Mutations in a nanobody designed against a TipAS domain

The nanobody covers a largely helical surface in the N-terminal half of a TipAS antibiotic-recognition domain-containing protein from Bacillota. This surface is rich in aspartate and glutamate. All structures and outcomes here are computed estimates of interface quality, and none has been checked by experiment.

Target sequence: MNDTAMEAQSFNEDMVHFLQEGLSVNTPQVLDRVKEHLSFLESKGHPSTPQDFLNQTEFFITDDYHRNMLEQQQVGYSYYLNKVASNYLSNQ

Starting nanobody: QVQLVESGGGLVQAGGSLRLSCAASGFTSSTRRMYWYRQAPGKEREWVAAIGRTGGSTDYADSVKGRFTISRDNAKNTVYLQMNSLKPEDTAVYYCYVADDKRYWGQGTQVTVSA

Computed backbone of the complex, before any changes:
Amino acid sequence: MNDTAMEAQSFNEDMVHFLQEGLSVNTPQVLDRVKEHLSFLESKGHPSTPQDFLNQTEFFITDDYHRNMLEQQQVGYSYYLNKVASNYLSNQ
Amino acid sequence: QVQLVESGGGLVQAGGSLRLSCAASGFTSSTRRMYWYRQAPGKEREWVAAIGRTGGSTDYADSVKGRFTISRDNAKNTVYLQMNSLKPEDTAVYYCYVADDKRYWGQGTQVTVSA
């Protein structure tokens, strides 16, 4: 498994964990994890701005296949992730 | 209140090794992703390494990848940074960091690598 796939898995696991703990999208723990993730993506030459992240999460909500894949991991996850992205962008 | 105490810094010749420790206390009911940062004189504080809650996920800045290893012992609430093949450019104050309800920094431990 390459570095990008490992980070994606780690990020997803952390975000699901935050949702399961009931963490607000404004907590430093959530904000710092997003910053770390986007910095990783930038270092690999992938789309990595806060707007890119928001756009990706909006696609996940609107596309039935991707929404269902995220919701299978945890009920509410696709919507939580979109709120995380929206809040992160607002804090920039 | 979360408290972080770093130890293990010192003076070492280039090519040598040091192991830093960060003793953590005061977390709520669960462990957290934890980080090492460093700040060299005249430079901004920079990220060095991160470790996930259970220790299974690690990540490193490119400048230290392959030379530094982050690990943790959750029974002791302690995070370690094993630093091998040290270079003069690794000279910095090393800080342990965690985000919980707030952002918490240790007071730092000095690492000096002589040529």

Numbering is sequential along each chain rather than by an antibody scheme. Mutations are always in the nanobody, and the residues they touch belong to the target. Each design is compared with the parent, the best sequence up to that point.

At the start, the nanobody's S30, R33 and Y35 in CDR1 meet target E21, D14 and E36. In CDR2, its R53 and S57 meet target H17 and S10. In CDR3, its Y97, A99 and R103 gather around target P28 and D32.

Design 1. A99L, K102R and R103E all alter CDR3. A99 and R103 rest against target P28 and D32, R103 also forms a salt bridge with D32, and K102 grazes P28. The design scores far below the parent, with no reliable pose. Glutamate at 103 probably turns attraction to D32 into repulsion, and leucine may crowd the space that alanine fills.

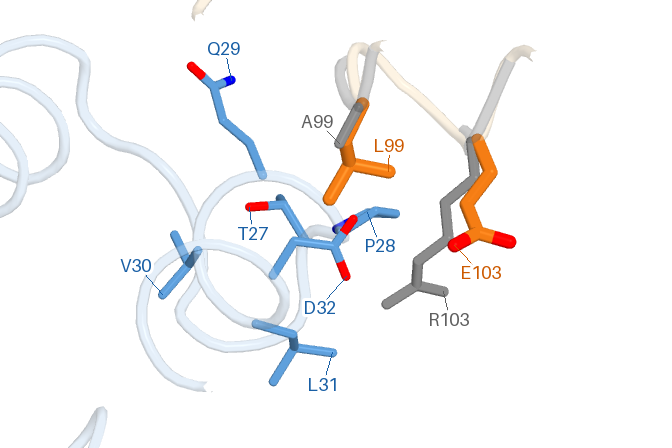
A99L and R103E near target P28 and D32, overlaid on the parent pose, with old side chains gray, new ones orange and target residues blue. Each close-up shows one of several predicted models, with close polar atoms joined by dashes; a bond that most other predictions lack is treated as absent in the text.

Design 2. A50Y in CDR2 and D100T in CDR3 replace residues that only brush the target, A50 at E36 and D100 at P28 and Q29. The pair scores far below the parent, and the binder's placement becomes uncertain. Such light contacts explain little, although there may be no room for a ring at 50.

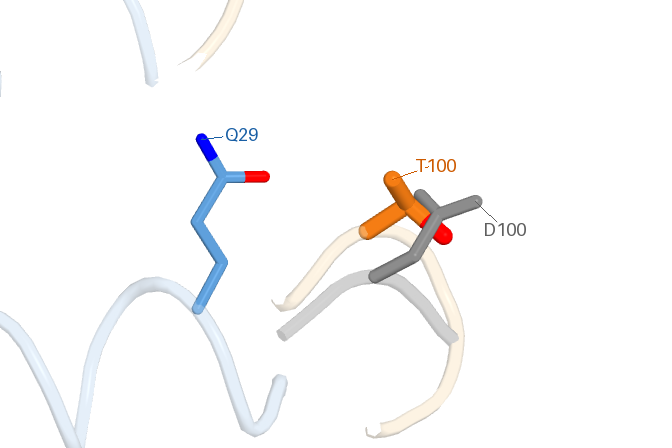
D100T beside target Q29.

Design 3. R33Y, Y35W and A50K change residues facing target E36. Nanobody R33 forms salt bridges with D14 and E36 while lying against the target's own R33; Y35 hydrogen-bonds to and packs against E36, which A50 grazes. The result scores far below the parent and has no dependable pose. Tyrosine cannot replace the arginine's charge, and tryptophan lacks the hydroxyl of Y35, so either could be responsible.

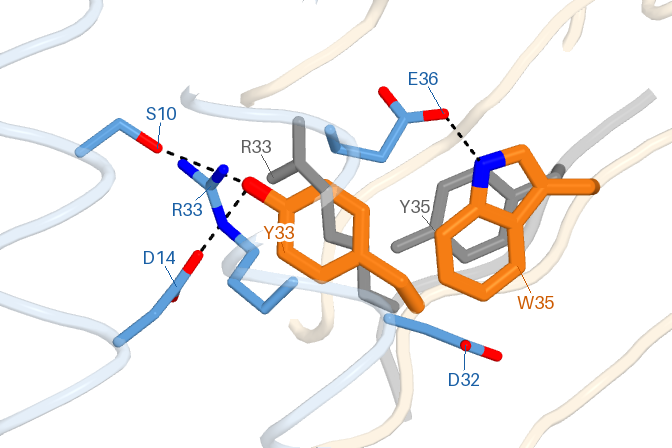
R33Y and Y35W with target D14, R33 and E36.

Design 4. S30R removes a CDR1 hydroxyl that hydrogen-bonds to target E21, and A50N enlarges the alanine near E36. This design scores far below the parent, without a settled pose. Arginine suits glutamate in charge but may be too long for a spot that serine already reaches; asparagine could also be the cause.

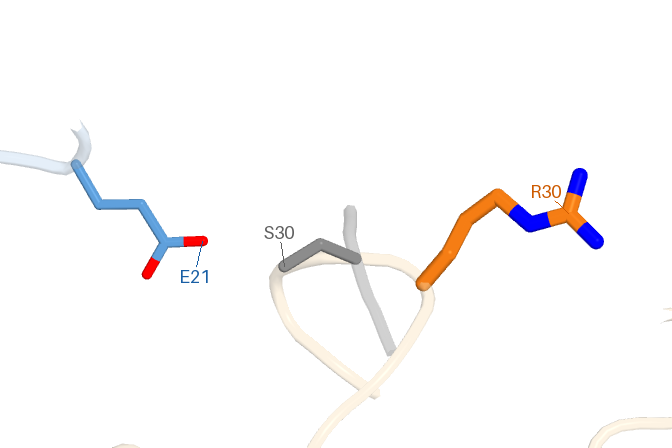
S30R beside target E21.

Design 5. R33L and Y35R replace the nanobody's partners for target D14 and E36, while D59S removes a CDR2 carboxylate close to target E7 and E36. Together they score far below the parent, and no trustworthy complex emerges. An arginine at 35 apparently cannot stand in for the one at 33, and any relief of repulsion at 59 is hidden.

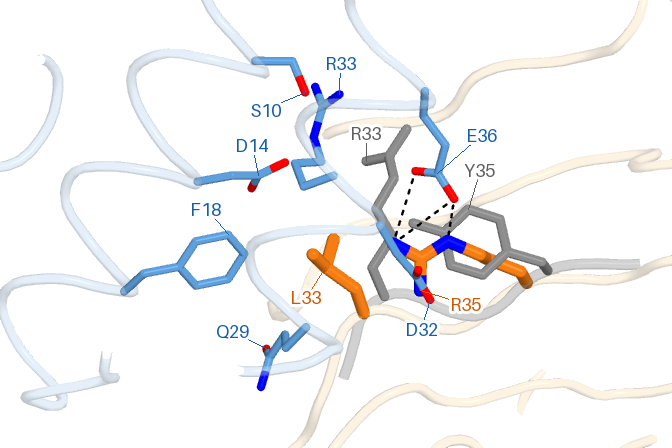
R33L and Y35R with target D14, D32, R33 and E36.

Design 6. D59E lengthens the acid near target E7 and E36, and R103G deletes the side chain that lies on P28 and pairs with D32. The variant scores far below the parent, its pose unresolved. A likely reason is that it gives up a salt bridge while keeping an unfavorable charge.

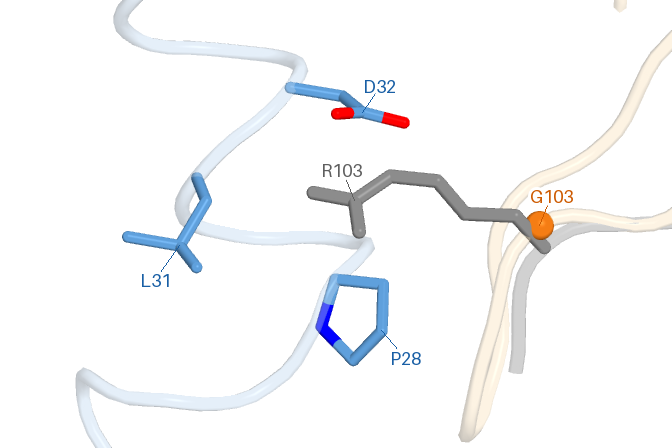
R103G near target P28 and D32, overlaid on the parent pose.

Design 7. R32K shortens a CDR1 residue that packs against target Q29, and S57H replaces a CDR2 serine hydrogen-bonded to target S10. The design scores above the parent, and both mutations are carried forward. K32 only grazes Q29, whereas H57 keeps the hydrogen bond and adds packing against S10. A ring that is polar yet offers more surface plausibly helps, though neither mutation is tested alone.

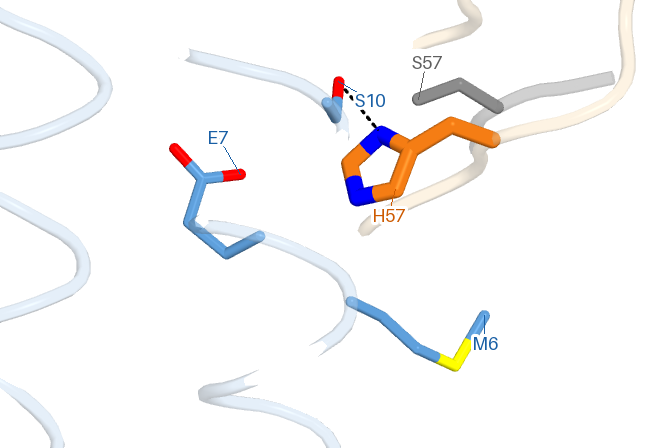
S57H with target M6, E7 and S10.

Design 8. K32T replaces the lysine brushing target Q29, and R33Y replaces the arginine paired with D14 and E36. This combination scores far below the parent and cannot be placed reliably. Since K32 contributes little contact, the lost salt bridges are the likelier explanation.

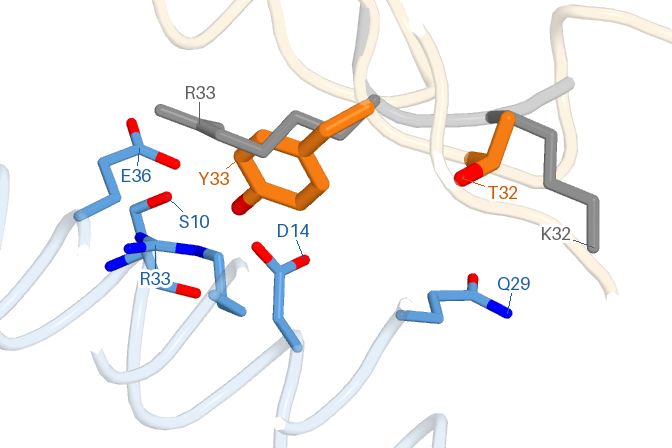
K32T and R33Y near target D14, Q29 and E36, overlaid on the parent pose.

Design 9. H57S restores serine in place of the ring on target S10. A99S adds a hydroxyl to a side chain now nestled against P28, Q29 and D32, and D101G removes one that skims P28. The design scores far below the parent, with no clear pose. Serine at 57 supports a pose in the starting design, so suspicion falls on a polar group at 99 or a loop loosened by glycine.

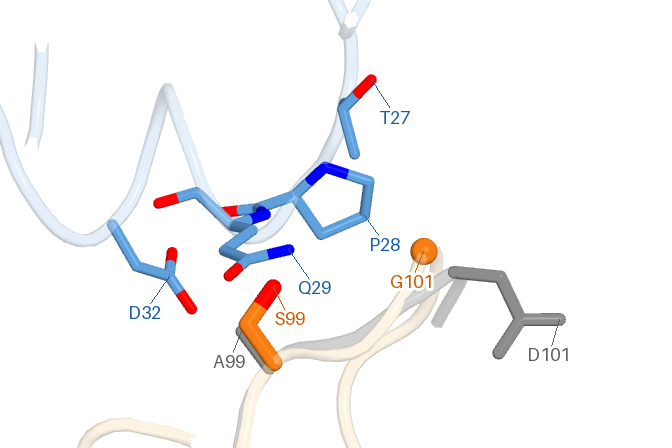
A99S and D101G near target P28, Q29 and D32, overlaid on the parent pose.

Design 10. D59S, D100E and D101S replace three aspartates. D59 sits near the acidic target residues E7 and E36 and touches F40; D100 lightly meets T27, P28 and Q29, and D101 skims P28. The variant scores above the parent and takes its place, with all three mutations retained. S59 merely grazes E36, S101 grazes T27 and P28, and E100 makes a backbone-to-backbone hydrogen bond with Q29. Less negative charge facing an acidic surface and a better-seated CDR3 may both contribute.

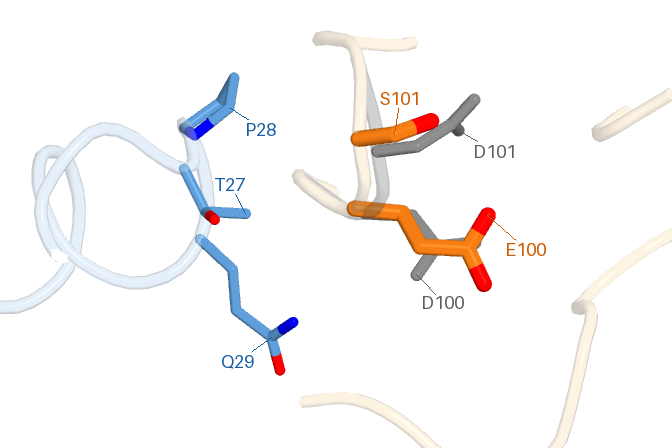
D100E and D101S with target T27, P28 and Q29.

Design 11. K32I, R33G and E100Y are combined. K32 brushes target E21 and Q29, and E100 makes the backbone bond to Q29. Nanobody R33 now hydrogen-bonds to target S10 as well as bridging D14 and E36. The design scores far below the parent and lacks a credible pose. Glycine can supply none of the arginine's side-chain interactions, which probably accounts for much of the drop.

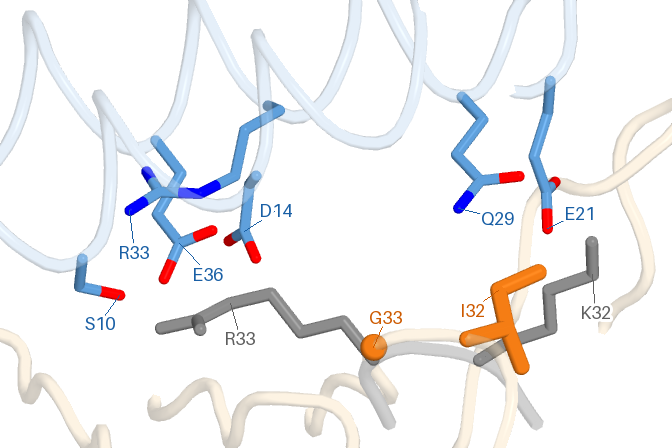
K32I and R33G with target D14, E21, Q29 and E36.

Design 12. R33S shortens the residue spanning target S10, D14 and E36, and S101D returns aspartate to a position grazing T27 and P28. These mutations score far below the parent, leaving the pose in doubt. Earlier parents tolerate D101, which points to position 33, where serine has neither the charge nor the reach of arginine.

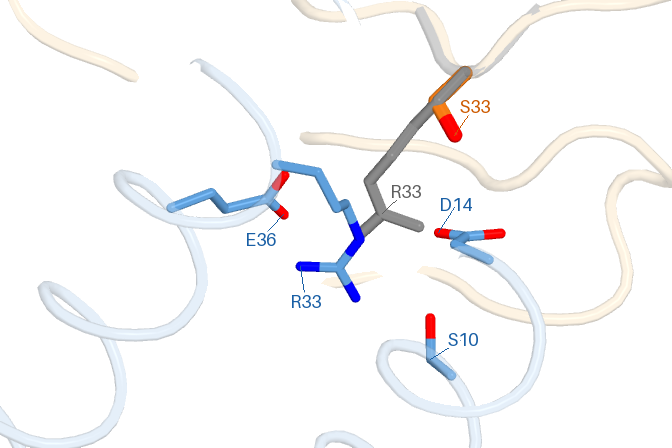
R33S near target S10, D14 and E36, overlaid on the parent pose.

Design 13. Y35N replaces the ring that packs against and hydrogen-bonds to target E36, and S101W enlarges the serine near T27 and P28. The design scores far below the parent. N35 keeps the hydrogen bond but not the packing, W101 only brushes P28, and E100 loses its backbone bond to Q29. Elsewhere, nanobody W47 packs against target F40, S59 hydrogen-bonds to E7, and D62 makes a backbone hydrogen bond with S43. The binder seems to shift, gaining contacts that do not make up for those lost.

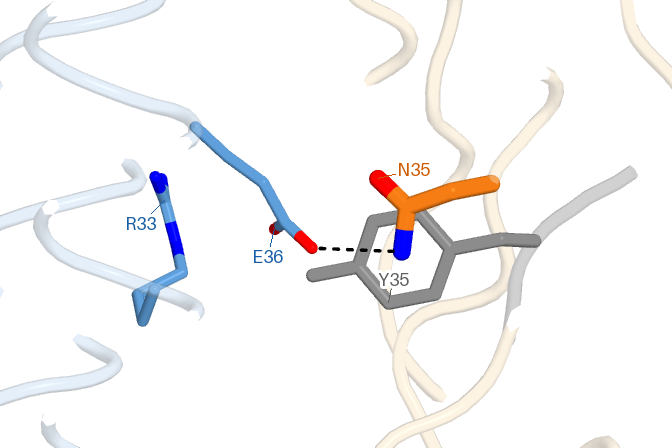
Y35N with target R33 and E36.

Design 14. R53L, H57N and E100F are introduced together. R53 lies against target H17 and forms a salt bridge with D14, H57 packs against S10, and E100 bonds to the Q29 backbone. This set scores far below the parent. L53 still covers H17 and N57 hydrogen-bonds to S10, but the R53 salt bridge is gone and F100 only skims T27, P28 and Q29. Greasy side chains appear to be poor substitutes on this polar surface.

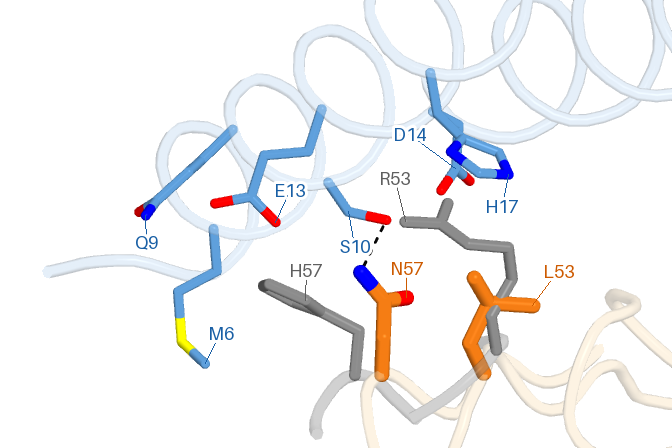
R53L and H57N with target S10, D14 and H17.

Design 15. S30G removes the hydroxyl bonded to target E21, and R33F puts a nonpolar ring in place of the arginine serving S10, D14 and E36. The pair scores far below the parent, and no convincing pose is found. Both mutations remove hydrogen-bond donors, presumably leaving target carboxylates without partners.

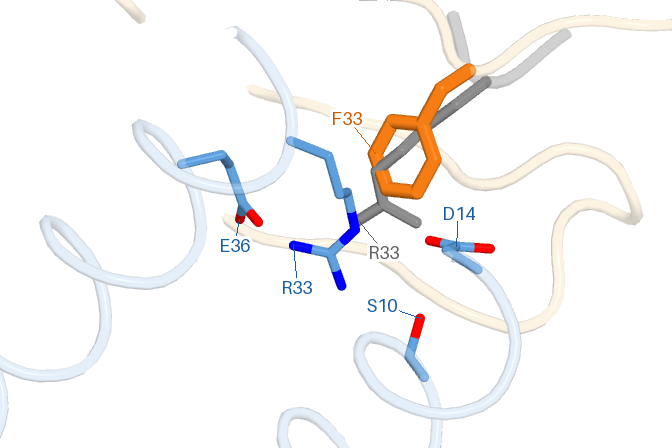
R33F with target S10, D14, R33 and E36.

Design 16. R33Y replaces the arginine between target D14 and E36, H57S removes the ring against S10, and E100L changes the residue bonded to the Q29 backbone. The design scores far below the parent, with an indeterminate pose. Tyrosine at 33 has now given this result with three different sets of companions, suggesting that its hydroxyl is no substitute for a positive charge.

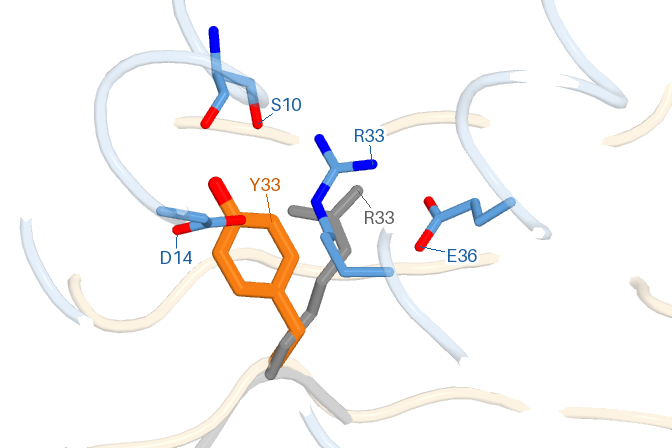
R33Y near target S10, D14 and E36, overlaid on the parent pose.

Design 17. R33S and R53Y replace the arginines that converge on target D14; R33 also reaches S10 and E36, and R53 covers H17. The variant scores far below the parent and has no reliable placement. Tyrosine might pack against histidine, but D14 is left without a positive partner on the nanobody, a probable cause.

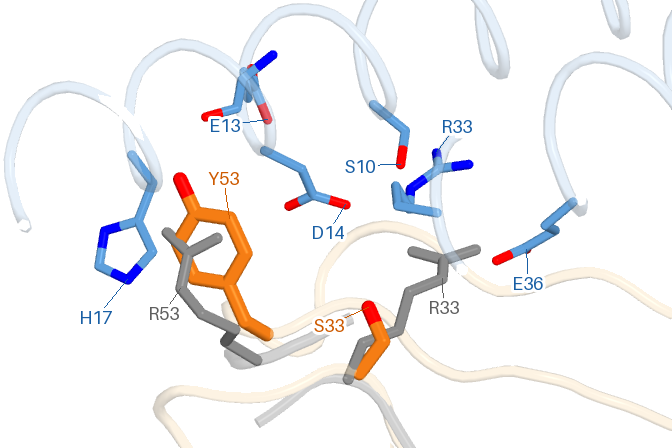
R33S and R53Y near target D14, H17 and E36, overlaid on the parent pose.

Design 18. K32E reverses a charge that lightly touches target E21 and Q29, and S59D restores aspartate where serine grazes E36. The design scores far below the parent. E32 still brushes Q29, while D59 again places a like charge near E36. Nanobody R33, though unchanged, loses its salt bridge to D14 and its packing against target R33. Added negative charge may thus disturb the center of the interface from its edges.

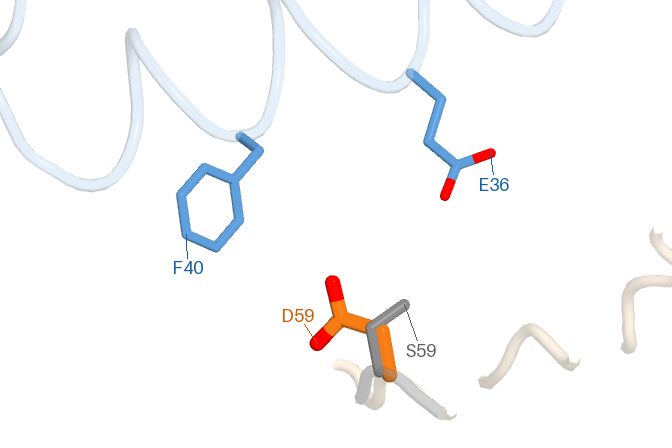
S59D with target E36 and F40.

Design 19. R33W substitutes a large ring for the arginine linking target S10, D14 and E36, and S59K adds a positive charge at the position grazing E36. The result scores far below the parent, again without a dependable pose. Lysine at 59 apparently cannot compensate for the arginine, although its own effect is not isolated.

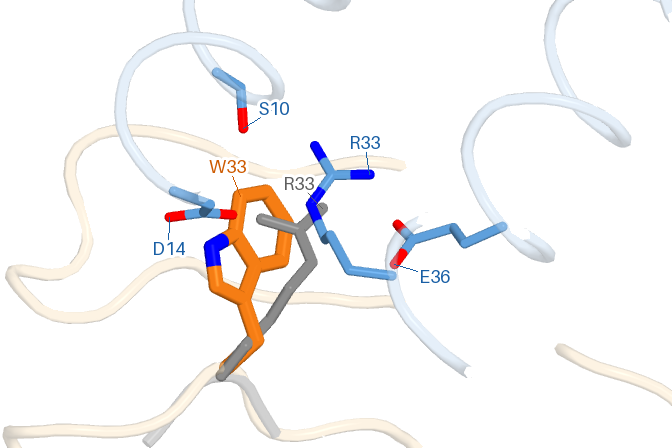
R33W near target S10, D14 and E36, overlaid on the parent pose.

Design 10 is the best overall, carrying R32K, S57H, D59S, D100E and D101S. It scores far above the starting nanobody, and its interface is predicted with confidence.

Final nanobody: QVQLVESGGGLVQAGGSLRLSCAASGFTSSTKRMYWYRQAPGKEREWVAAIGRTGGHTSYADSVKGRFTISRDNAKNTVYLQMNSLKPEDTAVYYCYVAESKRYWGQGTQVTVSA

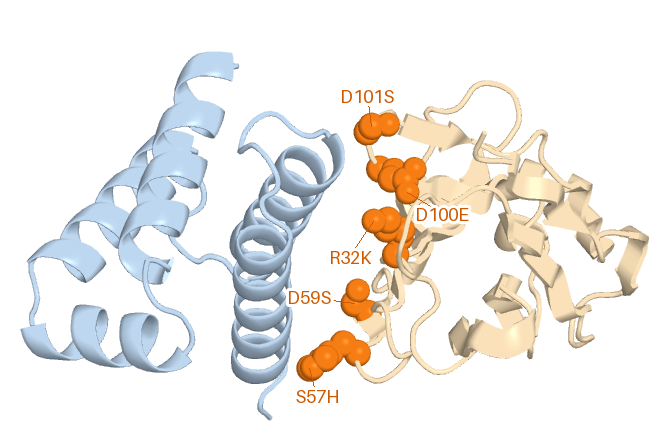
The whole final complex, with the target pale blue, the nanobody pale orange and side chains that differ from the start as orange spheres.

For this target, the predictions favor positive charges and hydrogen-bond donors placed precisely against its carboxylates. The strongest case is arginine at nanobody position 33, which reaches target S10, D14 and E36 despite the nearby target R33. Every design replacing it loses a reliable pose, although each also carries other mutations. Around it, the favored nanobody residues are arginine at 53 for D14 and H17, tyrosine at 35 for E36, serine at 30 for E21, and histidine at 57 against S10.

In CDR3, the predictions favor arginine at 103 and tyrosine at 97 for target D32, a small alanine at 99 against P28 and Q29, and glutamate at 100, whose backbone meets that of Q29. Small neutral residues at 59 and 101 and lysine at 32 complete the best design. The changes to avoid, judging from combined mutations, are acids at 32, 59 or 103, enlargement of A50, and the exchange of salt-bridging arginines for small, aliphatic or aromatic side chains.